The target was the inhibitor of vertebrate lysozyme from Gluconacetobacter.

Target sequence: MMPFVPGSIRRLPACVLIAALACLTMARAHAAGQPQTADLLLEAPYRQAYVAMQRFPDWIRRGRATSAPSSQVTMDGQTYIVGHLCQPHDCGNNQLDIVFAPGGRAAWGLLHTRTDESHPFLQSWLGAPDEKMQALLLRAYAAGNPESR

Starting antibody Fv, with the heavy and light chains each numbered sequentially: VH: DVQLQESGPSLVKPSQTLSLTCSVTGDSISNNYWSWIRKFPGNRLEYMGFVSTSGKTIYNPSLKSRISITRDTSKNQYYLDLNSVTTEDTATYYCANLDNDYWGQGTLVTVSA VL: DIVLTQSPATLSVTPGNSVSLSCRASQSVFDMLHWYQQKSHESPRLLIKYATSRDSGIPSRFSGSGSGTDFTLSINSVETEDFGMYFCQQDLSPPETFGGGTKLEIK

Predicted structure:
């Protein structure tokens, strides 16, 4: 059993990786339609990778949460799928960004949580993403939270 | 407070379609995953399938071409249709949301000539 | 398809004694394994979620253990209201599946 271990908790500086990310080439998505993140989790490889990367909090365990359409990013010749889920009725305070490896072979996550708008976000890395994957996850968060840029 | 209630016939003849309605109150059905589950006279449970928030369905392969789960978000209801029933489809049918442990009270459907 | 095999099929016990019920999955379900109780003429009720976590309001005499393929529901000091059916259920791989059940009955 892979334990749910939150990654390092840190306050998220809005611009920490912007300069580094400016040099990365983001290929256009080539999909005719983008499946909902939650619908990917109906498919065995994506669901298994998702469950393997995270175990807390309860709202994300089953992947049945408020869902955004997924997108694709090409990095180093490989196509990754980027998704976003948030806690029903509390999406501003509880969000999860996800990157799936090609074919759903692995998943990495970035969890943003806070008690309410008067508190800073706590950031937790899921699935032990390396620095390149962390940068992608931070960009995914920024795309869904424009004021954080 | 979310409540689920099954309704439909209690007796269906073999070869006909069994049609059940689940009426949901206290939440919009577009916000959750909604399942049908049945209990046979021998106390065995069978998961029949669900409909997702986006309207996608996943069915138990043993029921494959016989089952249909649909929903009407304007009535806040979802439905089970089971085609070509036999006496072996006699069971208590439950509508449910497993994520929150919400269950209807169940409705016994007997398939008999 | 993930098959859940429960054993024993029937377990006879004198109230006050402790029992263990087994559920084996045909492939790993991680901790996405849940335990339900169903008494006569009632709807099923969730007891244990994610292999080990009691649902709200479930007495502490119920406990779950295991991960991967082998899971156990334990009932310490069985009470008369505990008699009925017990099912394991997985939701790692849609569609969800139930085990065949264990009937807990008075000896």
């Amino acid at each position: 059993m892979m334990p749910f271990v939150p990654g390092s908790i840190r306050r998220l500086p809005a611009c920490v990786l912007i300069a580094a990310l400016a040099c990365l080439t983001m290929a256009r998505a080539h999909a005719a339609g983008q499946p909902q993140t939650a619908d990917l989790l109906l498919e065995a490889p994506y669901r298994q990778a998702y469950v393997a990367m995270q175990r807390f909090p309860d709202w994300i365990r089953r992947g049945r949460a408020t869902s955004a359409p997924s997108s694709q990013v090409t990095m180093d010749g490989q196509t990754y799928i980027v998704g976003h889920l948030c806690q029903p009725h509390d999406c501003g305070n509880n969000q999860l960004d996800i990157v799936f490896a090609p074919g759903g072979r692995a998943a990495w996550g970035l969890l943003h949580t806070r008690t309410d708008e008067s508190h800073p976000f706590l950031q937790s890395w899921l699935g032990a993403p390396d620095e390149k994957m962390q940068a992608l996850l931070l960009r995914a968060y920024a795309a869904g939270n424009p004021e954080s840029r | 407070d979310v409540q689920l209630q099954e309704s439909g016939p209690s007796l269906v003849k073999p070869s006909q379609t069994l049609s059940l309605t689940c009426s949901v109150t206290g939440d919009s059905i577009s916000n959750n995953y909604w399942s049908w589950i049945r209990k046979f006279p021998g106390n065995r449970l069978e998961y029949m399938g669900f409909v997702s928030t986006s309207g996608k369905t996943i069915y138990n392969p043993s029921l494959k071409s016989r089952i249909s789960i649909t929903r009407d978000t304007s009535k806040n209801q979802y439905y089970l249709d089971l085609n070509s029933v036999t006496t072996e489809d006699t069971a208590t049918y439950y509508c449910a949301n497993l994520d929150n442990d919400y269950w209807g009270q169940g409705t016994l459907v007997t398939v008999s000539a | 398809d993930i098959v859940l095999t429960q054993s024993p099929a029937t377990l006879s016990v004198t109230p006050g004694n402790s029992v263990s019920l087994s559920c084996r999955a045909s492939q790993s379900v991680f901790d996405m394994l849940h335990w339900y109780q169903q008494k006569s003429h009632e709807s099923p009720r969730l007891l244990i979620k994610y292999a080990t976590s009691r649902d709200s309001g479930i007495p502490s005499r119920f406990s779950g253990s295991g991960s991967g393929t082998d899971f156990t529901l334990s009932i310490n000091s069985v009470e008369t209201e505990d008699f009925g059916m017990y099912f394991c259920q997985q939701d790692l791989s849609p569609p969800e599946t139930f085990g065949g059940g264990t009937k807990l009955e008075i000896k």

Every structure and binding outcome described here came from computational prediction, and nothing was measured.

## Variant 1: heavy S52D

Heavy Ser52, in CDR-H2, only grazed the target's Asp39. What S52D did, basically, was reduce predicted binding sharply. The variant could not be placed reliably on the target, so its contacts were unknown. A new carboxylate beside Asp39 probably brought charge repulsion.

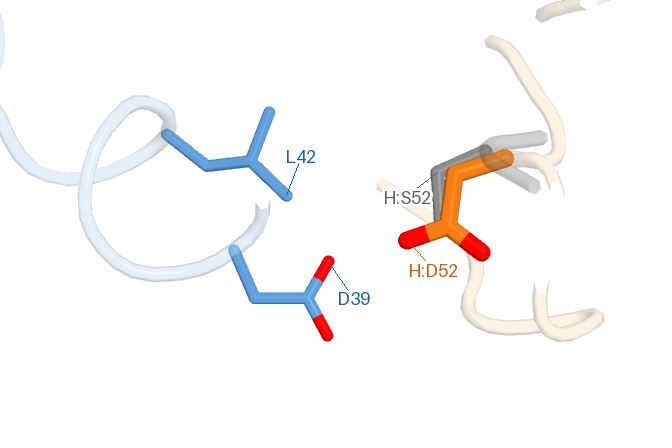
Heavy S52D, laid onto the earlier design's pose near target Asp39 and Leu42, with the old side chain gray, the new one orange and target residues blue. Each close-up shows one of several predicted models, with close polar atoms joined by dashes; the text goes by what most predictions agree on, which may be fewer bonds.

## Variant 2: light D31P

Light Asp31, in CDR-L1, lay against target Arg55 and formed salt bridges with it and Arg61. Here was the call for D31P: predicted binding was far down. No dependable complex emerged. Proline removed the charge that suited these arginines, and its ring may also have distorted the loop.

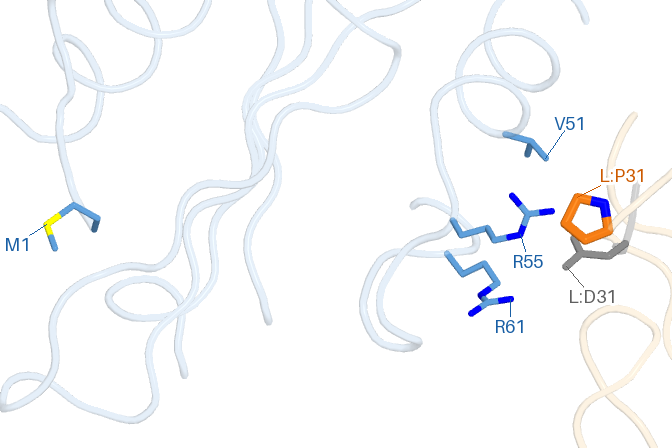
Light D31P with target Val51, Arg55 and Arg61.

## Variant 3: heavy L98A

Heavy Leu98, in CDR-H3, made a backbone hydrogen bond to target Arg62. L98A: a better predicted binder, and the new running best. Ala98 rested against target Arg64 and made a backbone hydrogen bond to it, while heavy Asp99 gained close contact and a backbone hydrogen bond with Arg62. The smaller side chain may have let CDR-H3 settle against this arginine-rich target loop.

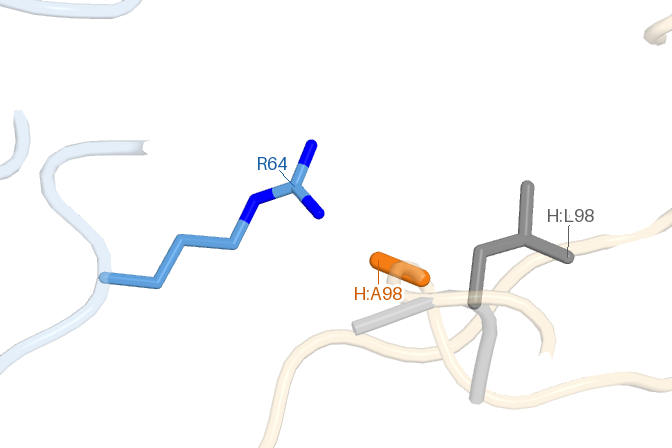
Heavy L98A with target Arg64.

## Variant 4: heavy F50Y/light D31E

Heavy Phe50, in CDR-H2, leaned on target Leu42, and light Asp31 paired with target Arg61. What F50Y/D31E did to predicted binding was weaken it greatly. Tyr50 kept the Leu42 contact, but Glu31 only brushed target Gln54 and Arg61. Light Tyr50 lost a hydrogen bond to target Arg62, although light Asp91 gained a salt bridge with target Arg47. The longer acid may have been poorly positioned, but neither mutation was tested alone.

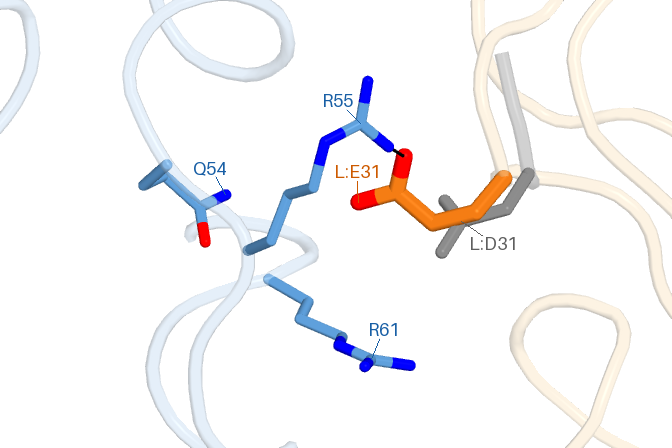
Light D31E with target Gln54, Arg55 and Arg61.

## Variant 5: light F30S

Light Phe30, in CDR-L1, covered target Val51 and Ala52. Carrying F30S, the binder was impaired in predicted binding relative to the running best. Ser30 kept only a faint contact with Val51. In this background, the serine apparently gave up hydrophobic contact without finding a polar partner in return.

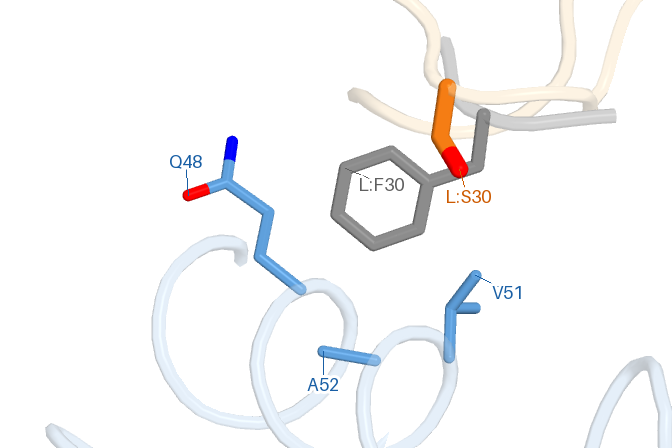
Light F30S with target Gln48, Val51 and Ala52.

## Variant 6: heavy N100G

Heavy Asn100, in CDR-H3, had no persistent contact with the target. What N100G did, basically, was boost predicted binding, and the variant became the running best. Gly100 made no lasting contact either, and light His34 lost its hydrogen bond to target Arg62, so the contacts did not explain the gain. Glycine may have allowed a more favorable backbone shape beside heavy Asp99.

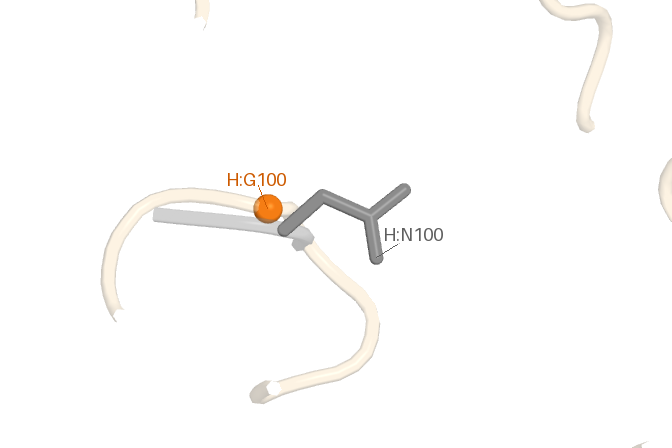
Heavy N100G, with no target residue close enough to be drawn.

## Variant 7: light D91L

Light Asp91, in CDR-L3, formed salt bridges with target Arg62 and Arg64 and a backbone hydrogen bond to Arg47. Here was the call for D91L: predicted binding was steeply down. The model found no trustworthy binding arrangement. Leucine is close to aspartate in size but cannot offset positive charge, which suggested that these arginines needed an acidic partner.

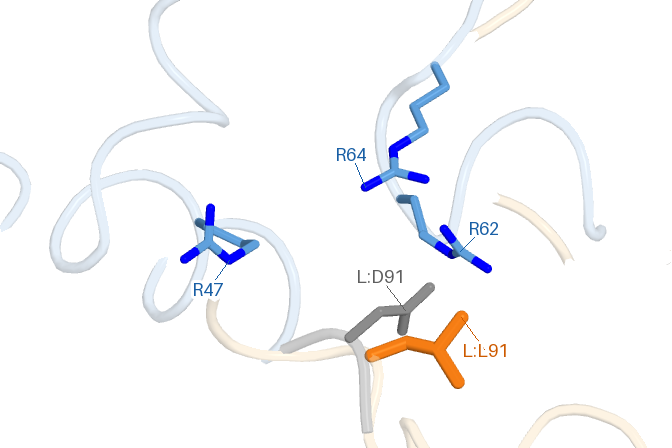
Light D91L with target Arg47, Arg62 and Arg64.

## Variant 8: light F30S/D31W

Light Phe30 sat against target Val51 and Ala52, while light Asp31 bridged target Arg55 and Arg61. F30S/D31W: a much worse predicted binder. Ser30 hardly reached Val51. Trp31 spread across target Val51, Gln54, Arg55 and Arg61 and hydrogen-bonded to the Val51 backbone. Light His34 also regained its bond to target Arg62, and light Asp91 paired with Arg47. These additions probably could not replace the lost salt bridges, though the two mutations' effects were not separated here.

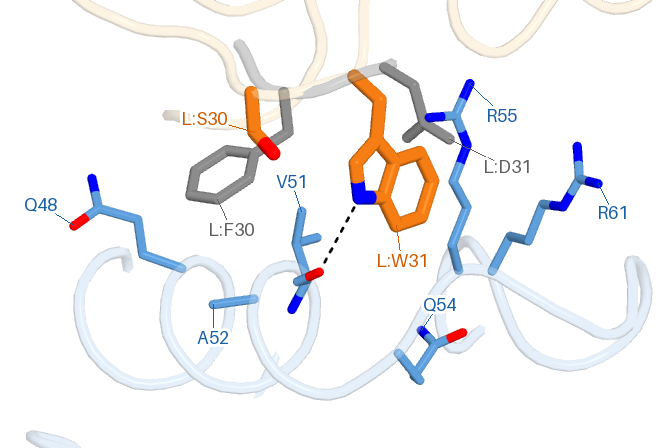
Light F30S/D31W with target Gln48, Val51, Ala52, Gln54, Arg55 and Arg61.

## Variant 9: heavy F50L/light D31K

Heavy Phe50 touched target Leu42, and light Asp31 held its salt bridges to target Arg55 and Arg61. What F50L/D31K did to predicted binding was weaken it severely. Leu50 only skimmed target Leu42 and Arg64, and Lys31 had no stable contact. Light Tyr50 lost its hydrogen bond to target Arg62, and gains at heavy Ser52, light His34 and light Asp91 did not compensate. Placing lysine near arginines and shrinking the hydrophobic contact were both plausible causes.

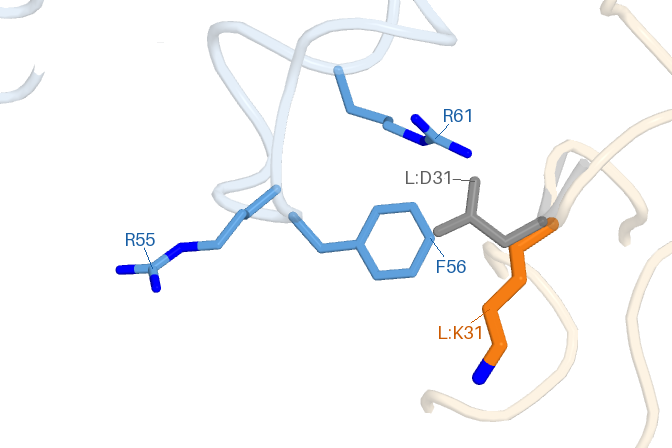
Light D31K with target Arg55, Phe56 and Arg61.

## Variant 10: heavy D99G

Heavy Asp99, in CDR-H3, formed salt bridges with target Arg62 and Arg64, and also met Arg62 through close contact and a backbone hydrogen bond. Carrying D99G, the binder was heavily impaired in predicted binding relative to the running best. Its placement on the target became uncertain. Glycine removed the carboxylate and, next to Gly100, may have left the loop too flexible.

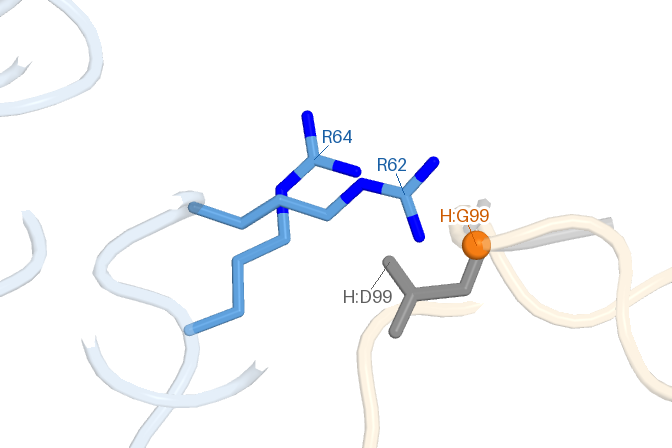
Heavy D99G with target Arg62 and Arg64.

## Variant 11: light F30S

Light Phe30 still lay over target Val51 and Ala52, now in a binder containing heavy N100G. What F30S did this time, basically, was boost predicted binding, giving a new running best. Ser30 hydrogen-bonded to target Arg55, while heavy Asp99 lost its backbone bond to Arg62. The polar contact, absent in variants 5 and 8, may have repaid the loss of the ring. Only N100G distinguished this sequence from variant 5, so the mutation's value seemed to depend on its background.

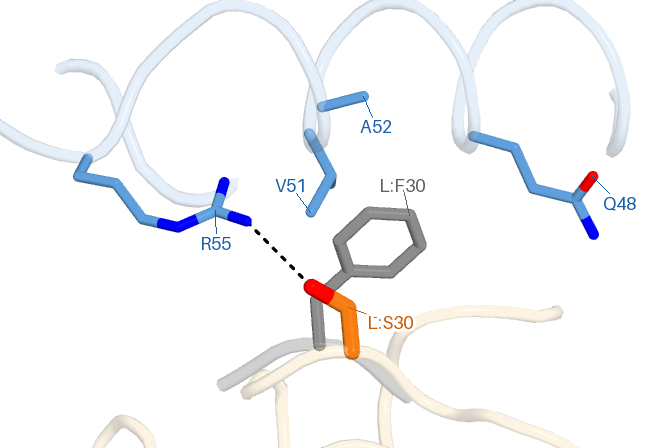
Light F30S with target Gln48, Val51, Ala52 and Arg55.

## Variant 12: heavy D99G

With light Ser30 in place, heavy Asp99 still pressed against target Arg62 and formed salt bridges with it and Arg64. Here was the call for D99G: predicted binding was again far down. No credible complex was obtained. Since the backbone bond to Arg62 was already absent, the repeated loss pointed to the acidic side chain as the important feature.

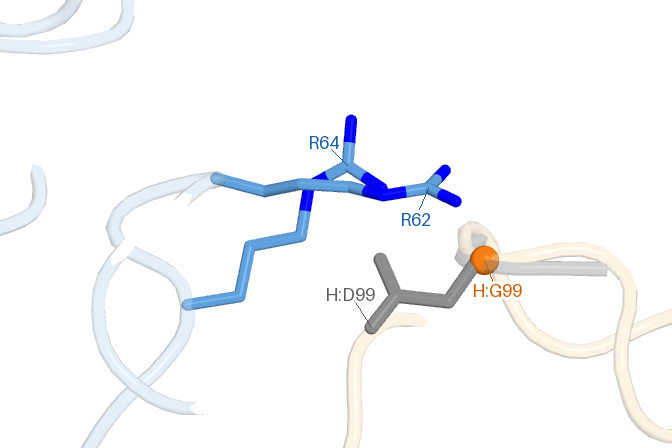
Heavy D99G, laid onto the earlier design's pose, with target Arg62 and Arg64.

## Variant 13: heavy D99E/light H34Q

Heavy Asp99 paired with target Arg62 and Arg64, and light His34, in CDR-L1, rested against Arg62. D99E/H34Q: a far worse predicted binder. Glu99 kept the salt bridges, and both new residues touched and hydrogen-bonded to Arg62, Glu99 through the backbone. However, light Asp91 traded its salt bridge with target Arg64 for one with Arg47, and light Pro94 lost contact with Arg47. The charge network may have been displaced, but the contacts did not clearly explain so large a drop or single out either mutation.

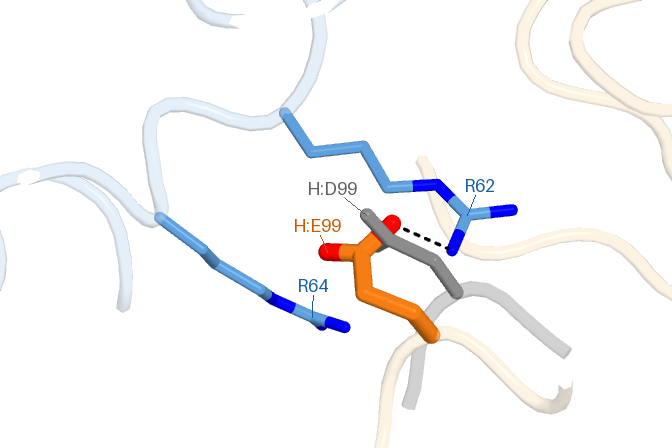
Heavy D99E with target Arg62 and Arg64.

## Variant 14: light Y50F/L92I

Light Tyr50, in CDR-L2, lay along target Arg61 and Arg62 and hydrogen-bonded to Arg62. Light Leu92, in CDR-L3, touched target Gln48 and Val51 and made a backbone hydrogen bond to Arg47. What Y50F/L92I did to predicted binding was weaken it substantially.

Phe50 contacted target Asp58, Arg61 and Arg62 but lacked the hydrogen bond, and Ile92 kept only its backbone bond. Light Pro94 slipped off Arg47, while heavy Asp99 recovered its backbone bond to Arg62. The missing hydroxyl, isoleucine's different branching, or both could have been responsible.

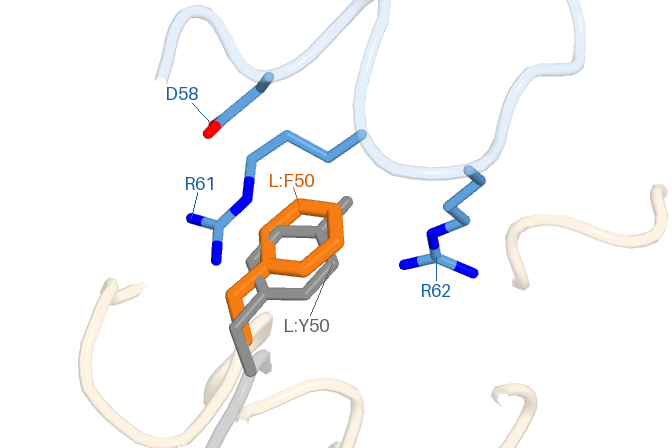
Light Y50F with target Asp58, Arg61 and Arg62.

## Variant 15: heavy I58V

Heavy Ile58, in CDR-H2, sat against target Leu42. Carrying I58V, the binder was essentially unchanged in predicted binding, and the running best stayed as it was. Val58 still reached Leu42, so the extra carbon seemed dispensable. Elsewhere, heavy Asp99 gained its backbone bond to target Arg62 and light Pro94 lost contact with Arg47.

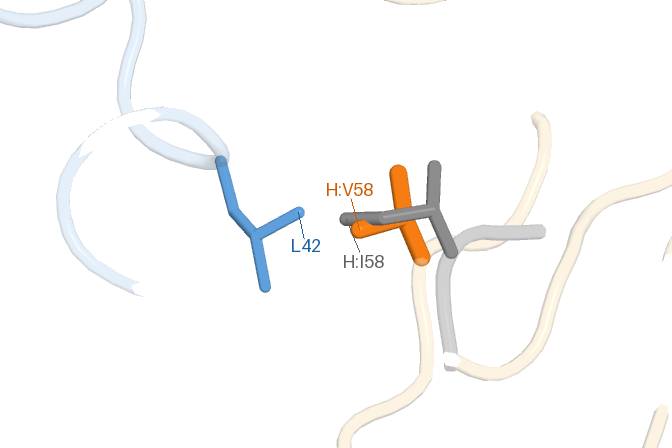
Heavy I58V with target Leu42.

## Variant 16: heavy I58V/light E96L

Heavy Ile58 contacted target Leu42, and light Glu96, in CDR-L3, formed a salt bridge with target Arg64. What I58V/E96L did, basically, was boost predicted binding, and both mutations were kept.

Val58 maintained its contact, while Leu96 only grazed Arg64. Hydrogen bonds appeared from light His34 and the heavy Asp99 backbone to target Arg62, and from light Tyr50 to target Asp58. Heavy Ala98 lost its backbone bond to Arg64. Because I58V alone was neutral, E96L probably drove the gain, at least alongside Val58. With heavy Asp99 and light Asp91 already serving Arg64, a further acid may have cost more to bury than it returned.

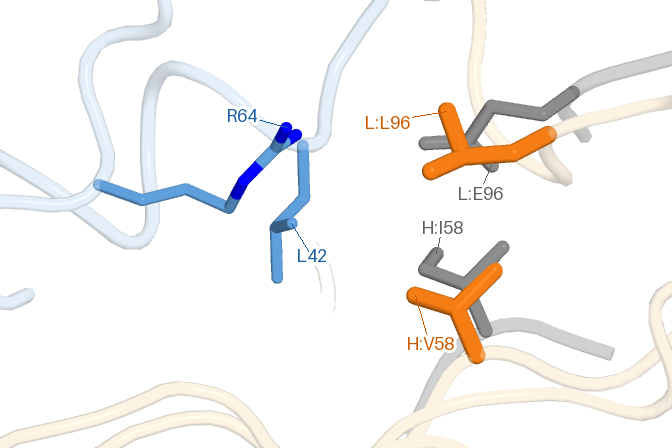
Heavy I58V/light E96L with target Leu42 and Arg64.

## The final design

Variant 16 was the overall best, carrying heavy I58V/L98A/N100G and light F30S/E96L. Its interface was modelled with confidence, and its predicted binding was far better than that of the starting antibody.

Final sequence: VH: DVQLQESGPSLVKPSQTLSLTCSVTGDSISNNYWSWIRKFPGNRLEYMGFVSTSGKTVYNPSLKSRISITRDTSKNQYYLDLNSVTTEDTATYYCANADGDYWGQGTLVTVSA VL: DIVLTQSPATLSVTPGNSVSLSCRASQSVSDMLHWYQQKSHESPRLLIKYATSRDSGIPSRFSGSGSGTDFTLSINSVETEDFGMYFCQQDLSPPLTFGGGTKLEIK

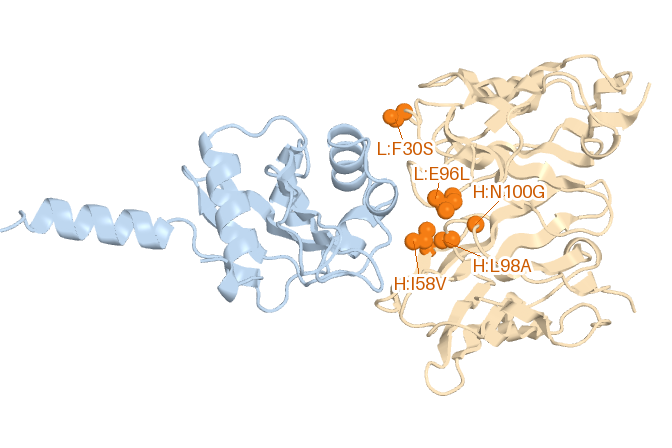
The whole final complex, with the target pale blue, the binder pale orange and side chains that differ from the start as orange spheres.

## What this target wants

The predictions favored aspartates placed against the target's arginines: heavy Asp99 at Arg62 and Arg64, light Asp91 at those residues and Arg47, and light Asp31 at Arg55 and Arg61. Every variant that replaced one of them fared much worse, including those with glutamate, although these carried a second mutation. An acid was not needed at light position 96, where leucine was preferred.

Around these charges, the favored design kept light Tyr50 and His34 hydrogen-bonded to target Arg62, and light Lys49 paired with target Asp58. Hydrophobic side chains covered the target's helical residues, with heavy Phe50, heavy Val58 and light Pro94 at Leu42, and light Met32 and Leu92 at Val51. Small residues were favored at heavy positions 98 and 100, flanking Asp99, while serine at light position 30 helped only after heavy N100G.

The predictions argued against an acid beside target Asp39, against removing or reversing the charge of the key aspartates, and against assuming that a conservative swap or extra contacts would preserve binding.